Target, FMN reductase (NADH) RutF from Alphaproteobacteria: MAGGAPTHTLDLMDATTTELSTAQEFRDAMACIPMAVHVVATDGPSGRSGLTASAVASVTDTPPTLLVCVNHSSRSNAILKGNGVLTVNALRADQHTLAERFAGRAGGKDGDRFSEGGWTVLATGAPVLASGLCTFDCRIVEMVEVGTHTVMFAEVVAIRRGSPADGLVYKDRRYGVAPHQPE

Starting nanobody, numbered sequentially along its chain: QVQLVESGGGSVQAGGSLRLSCAASGRTFDIYSEAWFRQAPGKERENVAVIIVSDGSTYYAESVKGRFTISRDNAKNTVYLQMNSLKPEDTAVYYCAALVKITLGPGMVIYRFYWGQGTQVTVSS

Structure prediction before any mutation:
Amino acid sequence: MAGGAPTHTLDLMDATTTELSTAQEFRDAMACIPMAVHVVATDGPSGRSGLTASAVASVTDTPPTLLVCVNHSSRSNAILKGNGVLTVNALRADQHTLAERFAGRAGGKDGDRFSEGGWTVLATGAPVLASGLCTFDCRIVEMVEVGTHTVMFAEVVAIRRGSPADGLVYKDRRYGVAPHQPE
Amino acid sequence: QVQLVESGGGSVQAGGSLRLSCAASGRTFDIYSEAWFRQAPGKERENVAVIIVSDGSTYYAESVKGRFTISRDNAKNTVYLQMNSLKPEDTAVYYCAALVKITLGPGMVIYRFYWGQGTQVTVSS
């Protein structure tokens, strides 16, 4: 059975499905949106940690600033707060396995998430994926607690750009490809 | 607002020691953690030590582990960095930072970094 079962259910039960929970309706609608896939990583006194994230946005370029949304349940949340630095590593389409590695695992053996992928540093000491589309190396300047998540505002202090490549996206609860489009 | 004032910087020969202090003053904000960052010429700030206020846990960057000790006097709102076995590579401006939890209302919490002005540490060979 496909993970998108609500579509099949709606075709058969239009009159009886109006009572979907608000949270479920929100998640189902968000799943339709193609989202770029990133690995957010940190290192410093509180340790090395990382997570797969699509909730990344450009805020302003004066100064260059991103936001990243991090669930309180993620082991990385407290570690990011302690270190005060992070990288945002945009993934190539052929890096879905790396995305899976950082997505559902925490602690212990999953602390070895960095043993594959090829990681270096730029300015802050936070891990930089050498082979991704690009990396923004950032210092966290402010955070806002919203429900189950922390919104972290991060000022960009160094950038690495990779070779042009297809981008990894997540849409309809599946990984997909955003093809590179030359000039 | 919260103000942080560092002191204790200076010049020392390799192998020597220095103790930095950071006094926090201002309104009653909840400090979540305090940290020491350093910035060497031509580089960005790096976090070298953190103390979590609620439980006193301390954490260190690998480059300073075993040589630097962060501690806090809760009554004075002052954090310290004891730096031993100093190396020329430790030469930097050292900044005190505080991550302050600010409650604005129900479900409205922010965390904000506050920074001191920095104090120069120079380690000559």

All structures and binding effects described here were computed, not measured.

## Mutant 1: positions 99 and 112

With Leu99→Met and Arg112→Thr, the nanobody was predicted to bind far more weakly than the starting design, which remained the incumbent. In CDR3, Leu99 had rested against target Lys81 and Met143, while Arg112 formed a salt bridge with target Glu142. The mutant could not be placed reliably. Threonine cannot supply that charge pair, and methionine is more flexible than leucine, so either change could have been responsible.

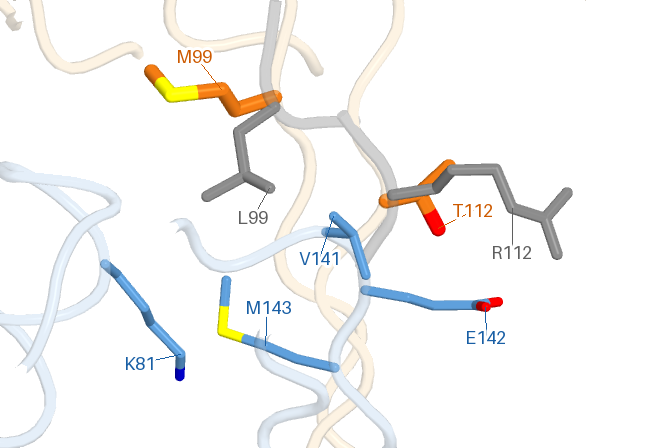
Leu99→Met and Arg112→Thr overlaid on the incumbent's pose, with old side chains gray, new ones orange, and target Lys81, Val141, Glu142 and Met143 blue. Dashes in these pictures mark polar contacts in a single prediction; the description keeps to bonds found in a majority of the models.

## Mutant 2: positions 34 and 109

Glu34→Asn with Val109→Ile gave a far poorer predicted binder. Binder Val109 had lain against target Glu145, their backbones hydrogen-bonded, whereas Glu34 in CDR1 had no consistent target contact. No dependable binding mode emerged. Isoleucine can make the same backbone bond, so the contacts did not explain the loss.

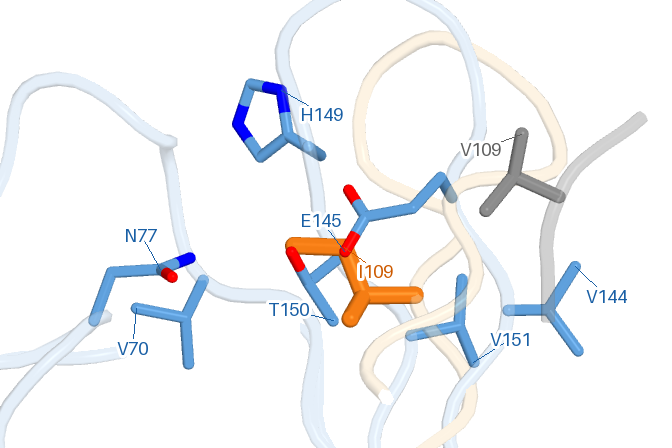
Val109→Ile overlaid on the incumbent's pose, among target residues including Val144, Glu145 and His149.

## Mutant 3: positions 57 and 108

Ser57→Ala and Met108→Leu were predicted to be harmless but no help, and the incumbent stayed. Position 57 in CDR2 had no lasting target contact with either side chain. In CDR3, Leu108 grazed target Val144, which methionine had not consistently reached, but this was apparently too little to matter.

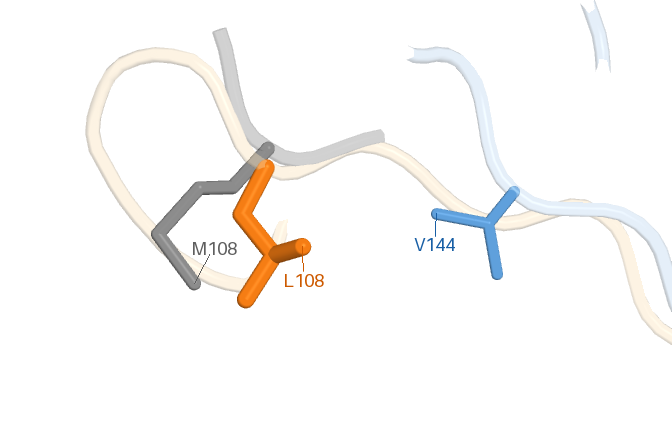
Met108→Leu beside target Val144.

## Mutant 4: positions 57 and 105

Pairing Ser57→Ala with Gly105→Pro produced a better predicted binder, which became the incumbent. Neither position engaged the target steadily, before or after. Proline restricts a backbone that glycine leaves flexible and may have steadied CDR3. That would fit the lack of gain when Ala57 appeared in mutant 3, although proline was never tested alone.

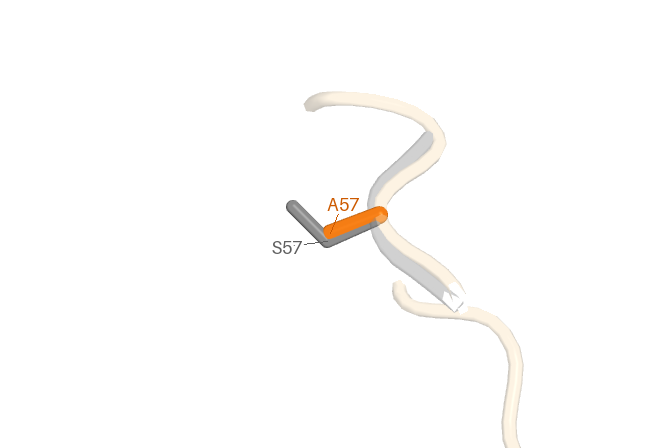
Ser57→Ala, with no target residue near enough to draw.

## Mutant 5: positions 99 and 110

Leu99→Ile and Ile110→Lys were together predicted to be very harmful and were dropped. In the incumbent, Leu99 touched target Lys81 and Met143, and Ile110 leaned on target Glu142. Although lysine might seem a natural partner for that glutamate, the mutant's placement became uncertain. Branching nearer the backbone at 99 or losing nonpolar packing at 110 may have spoiled the fit.

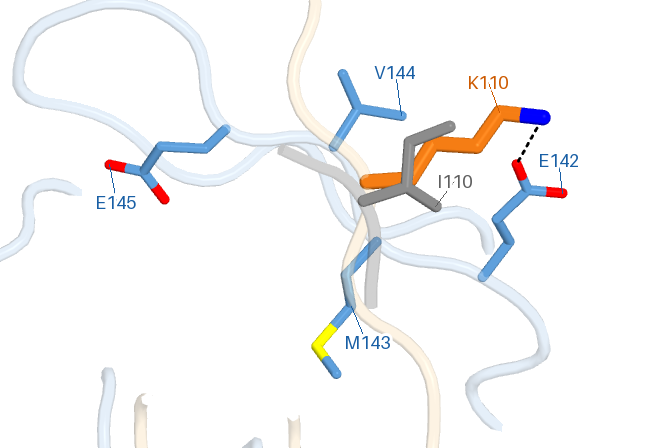
Ile110→Lys alongside target Glu142, Met143, Val144 and Glu145.

## Mutant 6: positions 108 and 113

The mutant carrying Met108→Val and Phe113→Val was predicted to bind far more weakly than the incumbent. Binder Met108 had only brushed target Val144, but Phe113 had covered target Gly84, Ile140 and Val141 and shared a backbone hydrogen bond with Val141. No convincing complex formed in the prediction. Valine plausibly left the ring's space unfilled, though the two changes were not separated.

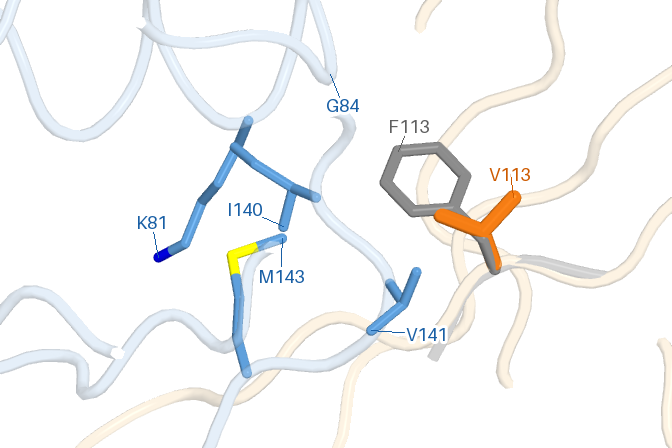
Phe113→Val overlaid on the incumbent's pose, near target residues including Gly84, Ile140 and Val141.

## Mutant 7: positions 50 and 113

Val50→Ala plus Phe113→His made a much poorer predicted binder, and neither was kept. Val50 in CDR2 had met target Pro45, and binder Phe113 had occupied the patch around target Ile140. The mutant had no trustworthy docked position. Alanine offers less nonpolar surface and histidine is smaller and more polar than phenylalanine, so two separate patches may have suffered at once.

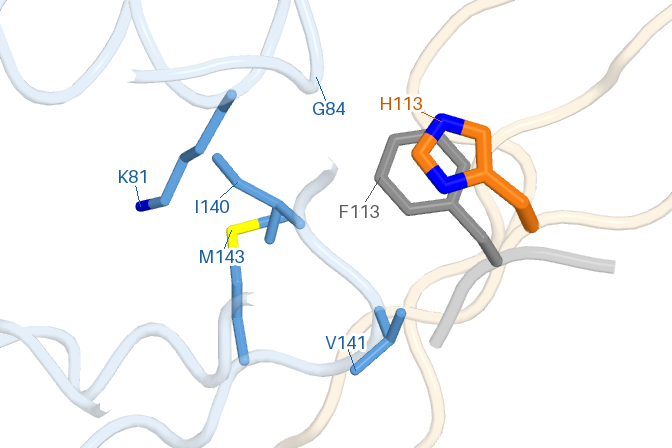
Phe113→His with target Lys81, Gly84, Ile140, Val141 and Met143.

## Mutant 8: positions 111 and 113

Tyr111→Asn and Phe113→Leu were predicted to be severely harmful, leaving the incumbent in place. Binder Tyr111 had contacted target Lys81, Met143 and Glu145, with a backbone hydrogen bond to Met143, while Phe113 lay over target Gly84, Ile140 and Val141. Without the two rings, the nanobody could not be positioned with confidence, suggesting that smaller side chains could not replace their combined surface.

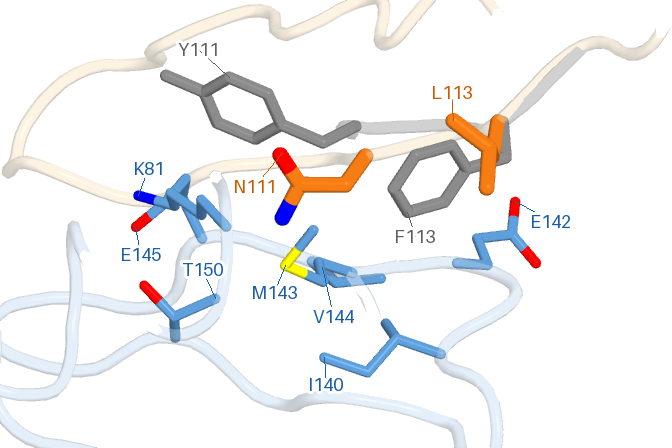
Tyr111→Asn and Phe113→Leu overlaid on the incumbent's pose, with target residues including Lys81, Ile140, Met143 and Glu145.

## Mutant 9: positions 29 and 101

With Phe29→Ser and Lys101→Arg, the nanobody was predicted to bind more tightly and became the incumbent. Neither position 29 in CDR1 nor 101 in CDR3 held a target contact in either design. Elsewhere, binder Met108 now settled against target Val144. An indirect adjustment of the loops was possible, but could not be assigned to either change.

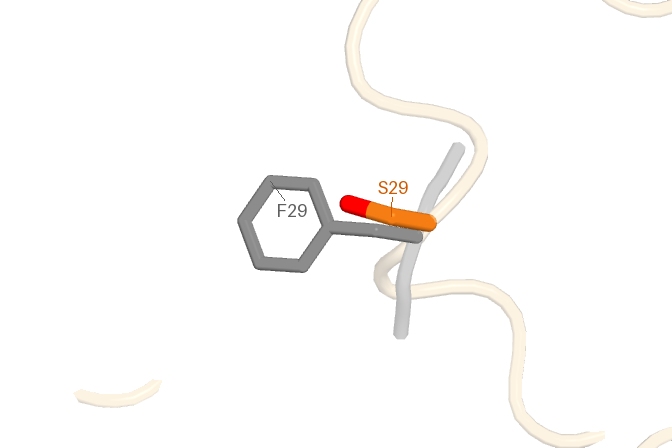
Phe29→Ser, with no target residue within drawing range.

## Mutant 10: positions 52 and 100

Ile52→Met and Val100→Leu were predicted to be helpful, and both passed into the new incumbent. Old and new residues alike, in CDR2 and CDR3 respectively, lacked persistent target contacts, so the interface offered no direct explanation. Both changes move away from branching next to the backbone and may have eased packing within the nanobody.

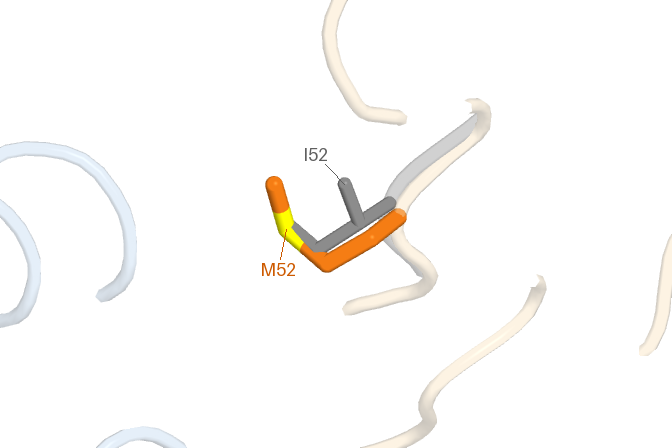
Ile52→Met, with no target residue close enough to show.

## Mutant 11: positions 108 and 109

Met108→Leu with Val109→Ile left predicted binding about the same, and the pair was not adopted. Binder Leu108 preserved the contact with target Val144, and Ile109 kept both the packing and the backbone hydrogen bond with target Glu145. This tolerance cast suspicion on Glu34→Asn in mutant 2, although the surrounding sequence had since changed.

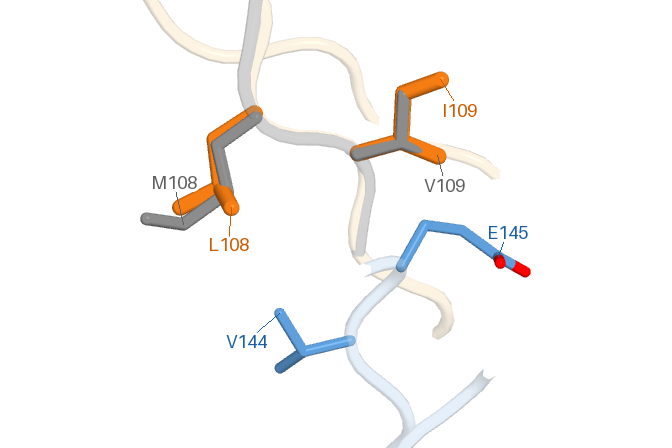
Met108→Leu and Val109→Ile beside target Val144 and Glu145.

## Mutant 12: positions 59 and 113

Tyr59→Arg and Phe113→Thr yielded a far poorer predicted binder than the incumbent. Tyr59 in CDR2 had rested on target Pro45 and Ser46, and binder Phe113 on target Gly84, Ile140 and Val141. Where the mutant would sit was unclear. Exchanging one ring for a flexible, charged chain and the other for a small polar group probably cost packing at one or both sites.

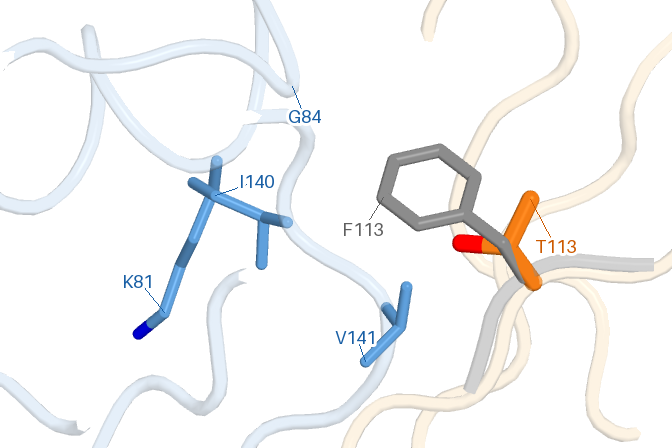
Phe113→Thr overlaid on the incumbent's pose, with target Lys81, Gly84, Ile140 and Val141.

## Mutant 13: positions 54 and 103

Ser54→Ala and Thr103→Val were predicted to be harmless, without displacing the incumbent. Each removed a hydroxyl, in CDR2 and CDR3 respectively, from a position with no regular target contact before or after. Those hydroxyls appeared dispensable.

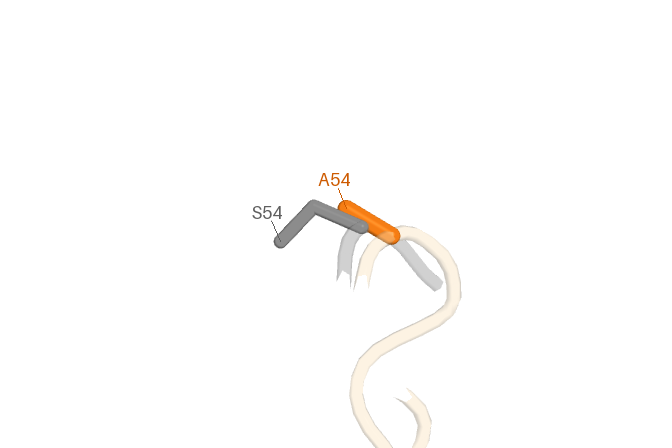
Ser54→Ala, with no target residue near enough to appear.

## Mutant 14: positions 59 and 111

After Tyr59→Met and Tyr111→Ile, the nanobody was predicted to bind more weakly, and the incumbent stood. Binder Met59 still reached target Pro45 and Ser46. Ile111 retained the backbone bond to target Met143 and contact with Met143 and Glu145, but lost Lys81. Neighbouring binder Ile110 also lost contact with target Val144. Isoleucine's shorter reach was a plausible cause, though methionine may have contributed.

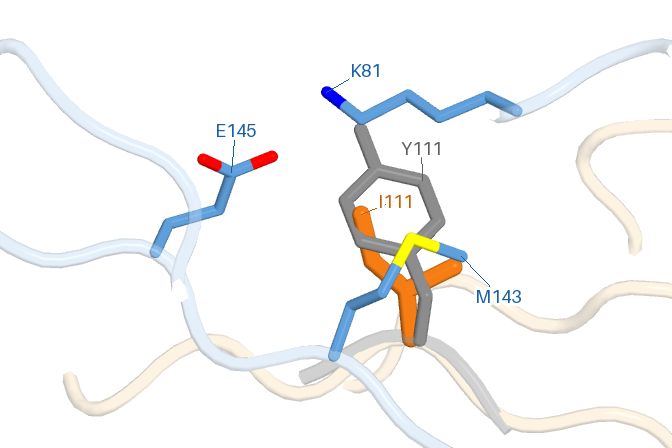
Tyr111→Ile with target Lys81, Met143 and Glu145.

## Mutant 15: positions 111 and 113

Tyr111→Phe and Phe113→Trp gave a predicted binder about equal to the incumbent and were not carried forward. Binder Phe111 reproduced all of tyrosine's contacts, suggesting that the ring mattered more than the hydroxyl. Trp113 exchanged the packing against target Gly84, Ile140 and Val141 for a hydrogen bond to the Ile140 backbone, which may have compensated.

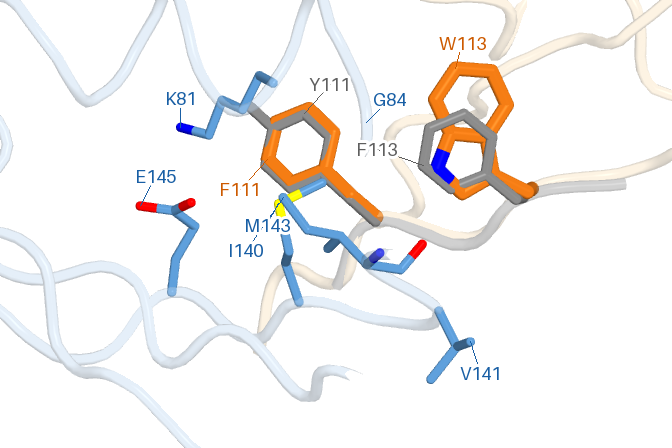
Tyr111→Phe and Phe113→Trp among target Lys81, Gly84, Ile140, Val141, Met143 and Glu145.

## Mutant 16: positions 59 and 112

Tyr59→Lys and Arg112→Lys were predicted to be strongly harmful and were discarded. Binder Lys59 still lay against target Pro45 and Ser46, but Lys112 only skimmed target Val141 and Glu142, losing arginine's salt bridge to Glu142. Positive charge alone seemed insufficient, perhaps because lysine lacks arginine's reach and forked hydrogen-bonding tip. Losing the ring at 59 may also have mattered.

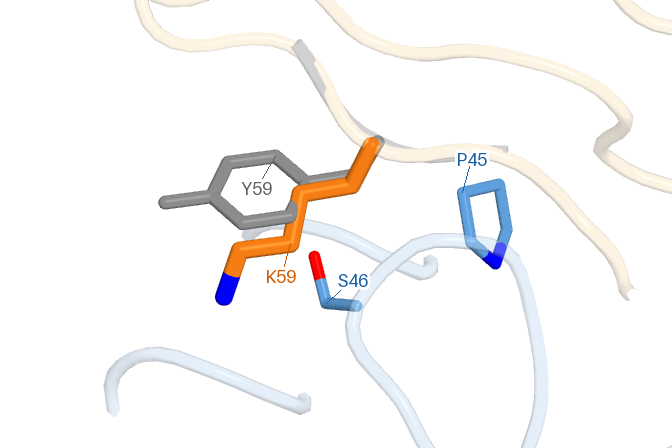
Tyr59→Lys beside target Pro45 and Ser46.

## The resulting design and what RutF wants

The best design overall was mutant 10: QVQLVESGGGSVQAGGSLRLSCAASGRTSDIYSEAWFRQAPGKERENVAVIMVSDGATYYAESVKGRFTISRDNAKNTVYLQMNSLKPEDTAVYYCAALLRITLPPGMVIYRFYWGQGTQVTVSS

It carried Phe29→Ser, Ile52→Met, Ser57→Ala, Val100→Leu, Lys101→Arg and Gly105→Pro, and was predicted to bind far more tightly than the start, with a confidently modelled interface. None of these residues made steady target contact, so their benefit was presumably indirect.

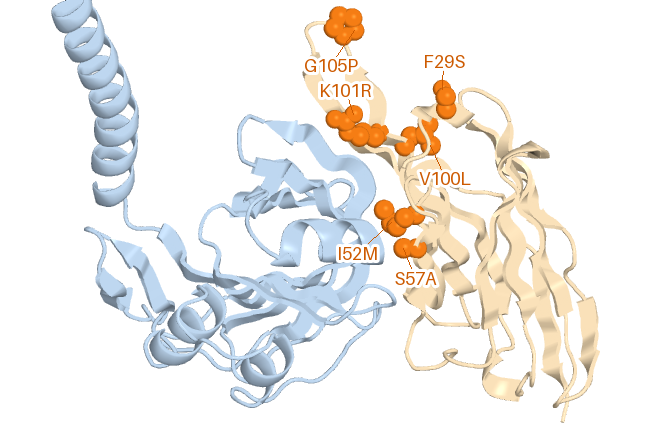
The final complex, with the target pale blue, the binder pale orange and side chains that differ from the start as orange spheres.

The predictions favor a CDR3 running along the target strand from Ile140 to Glu145, with backbone hydrogen bonds from binder 109 and 111 to target Glu145 and Met143, respectively. They favor tyrosine or phenylalanine at 111 to reach target Lys81, arginine at 112 to pair with target Glu142, and phenylalanine or tryptophan at 113 beside target Ile140. Leucine at 99 is the safest partner for target Met143. Nonpolar residues suit 108 to 110, with conservative changes tolerated at 108 and 109.

Beyond CDR3, the favored design held Val50 and Tyr59 against target Pro45. Framework Asn47 also touched that proline and hydrogen-bonded to the backbone of target Gly82 and Asn83, while framework Glu44 met target Ala123 and Val157 and formed a salt bridge with target Arg139. Binder Arg45 placed a like charge near that arginine. These framework positions were never varied.

The predictions argue against small or polar replacements for the rings at 111 and 113, giving up Arg112, and positive charge at 59 or 110, although each warning rests on paired changes. They favor preserving the contact residues and seeking gains at loop positions that do not touch the target.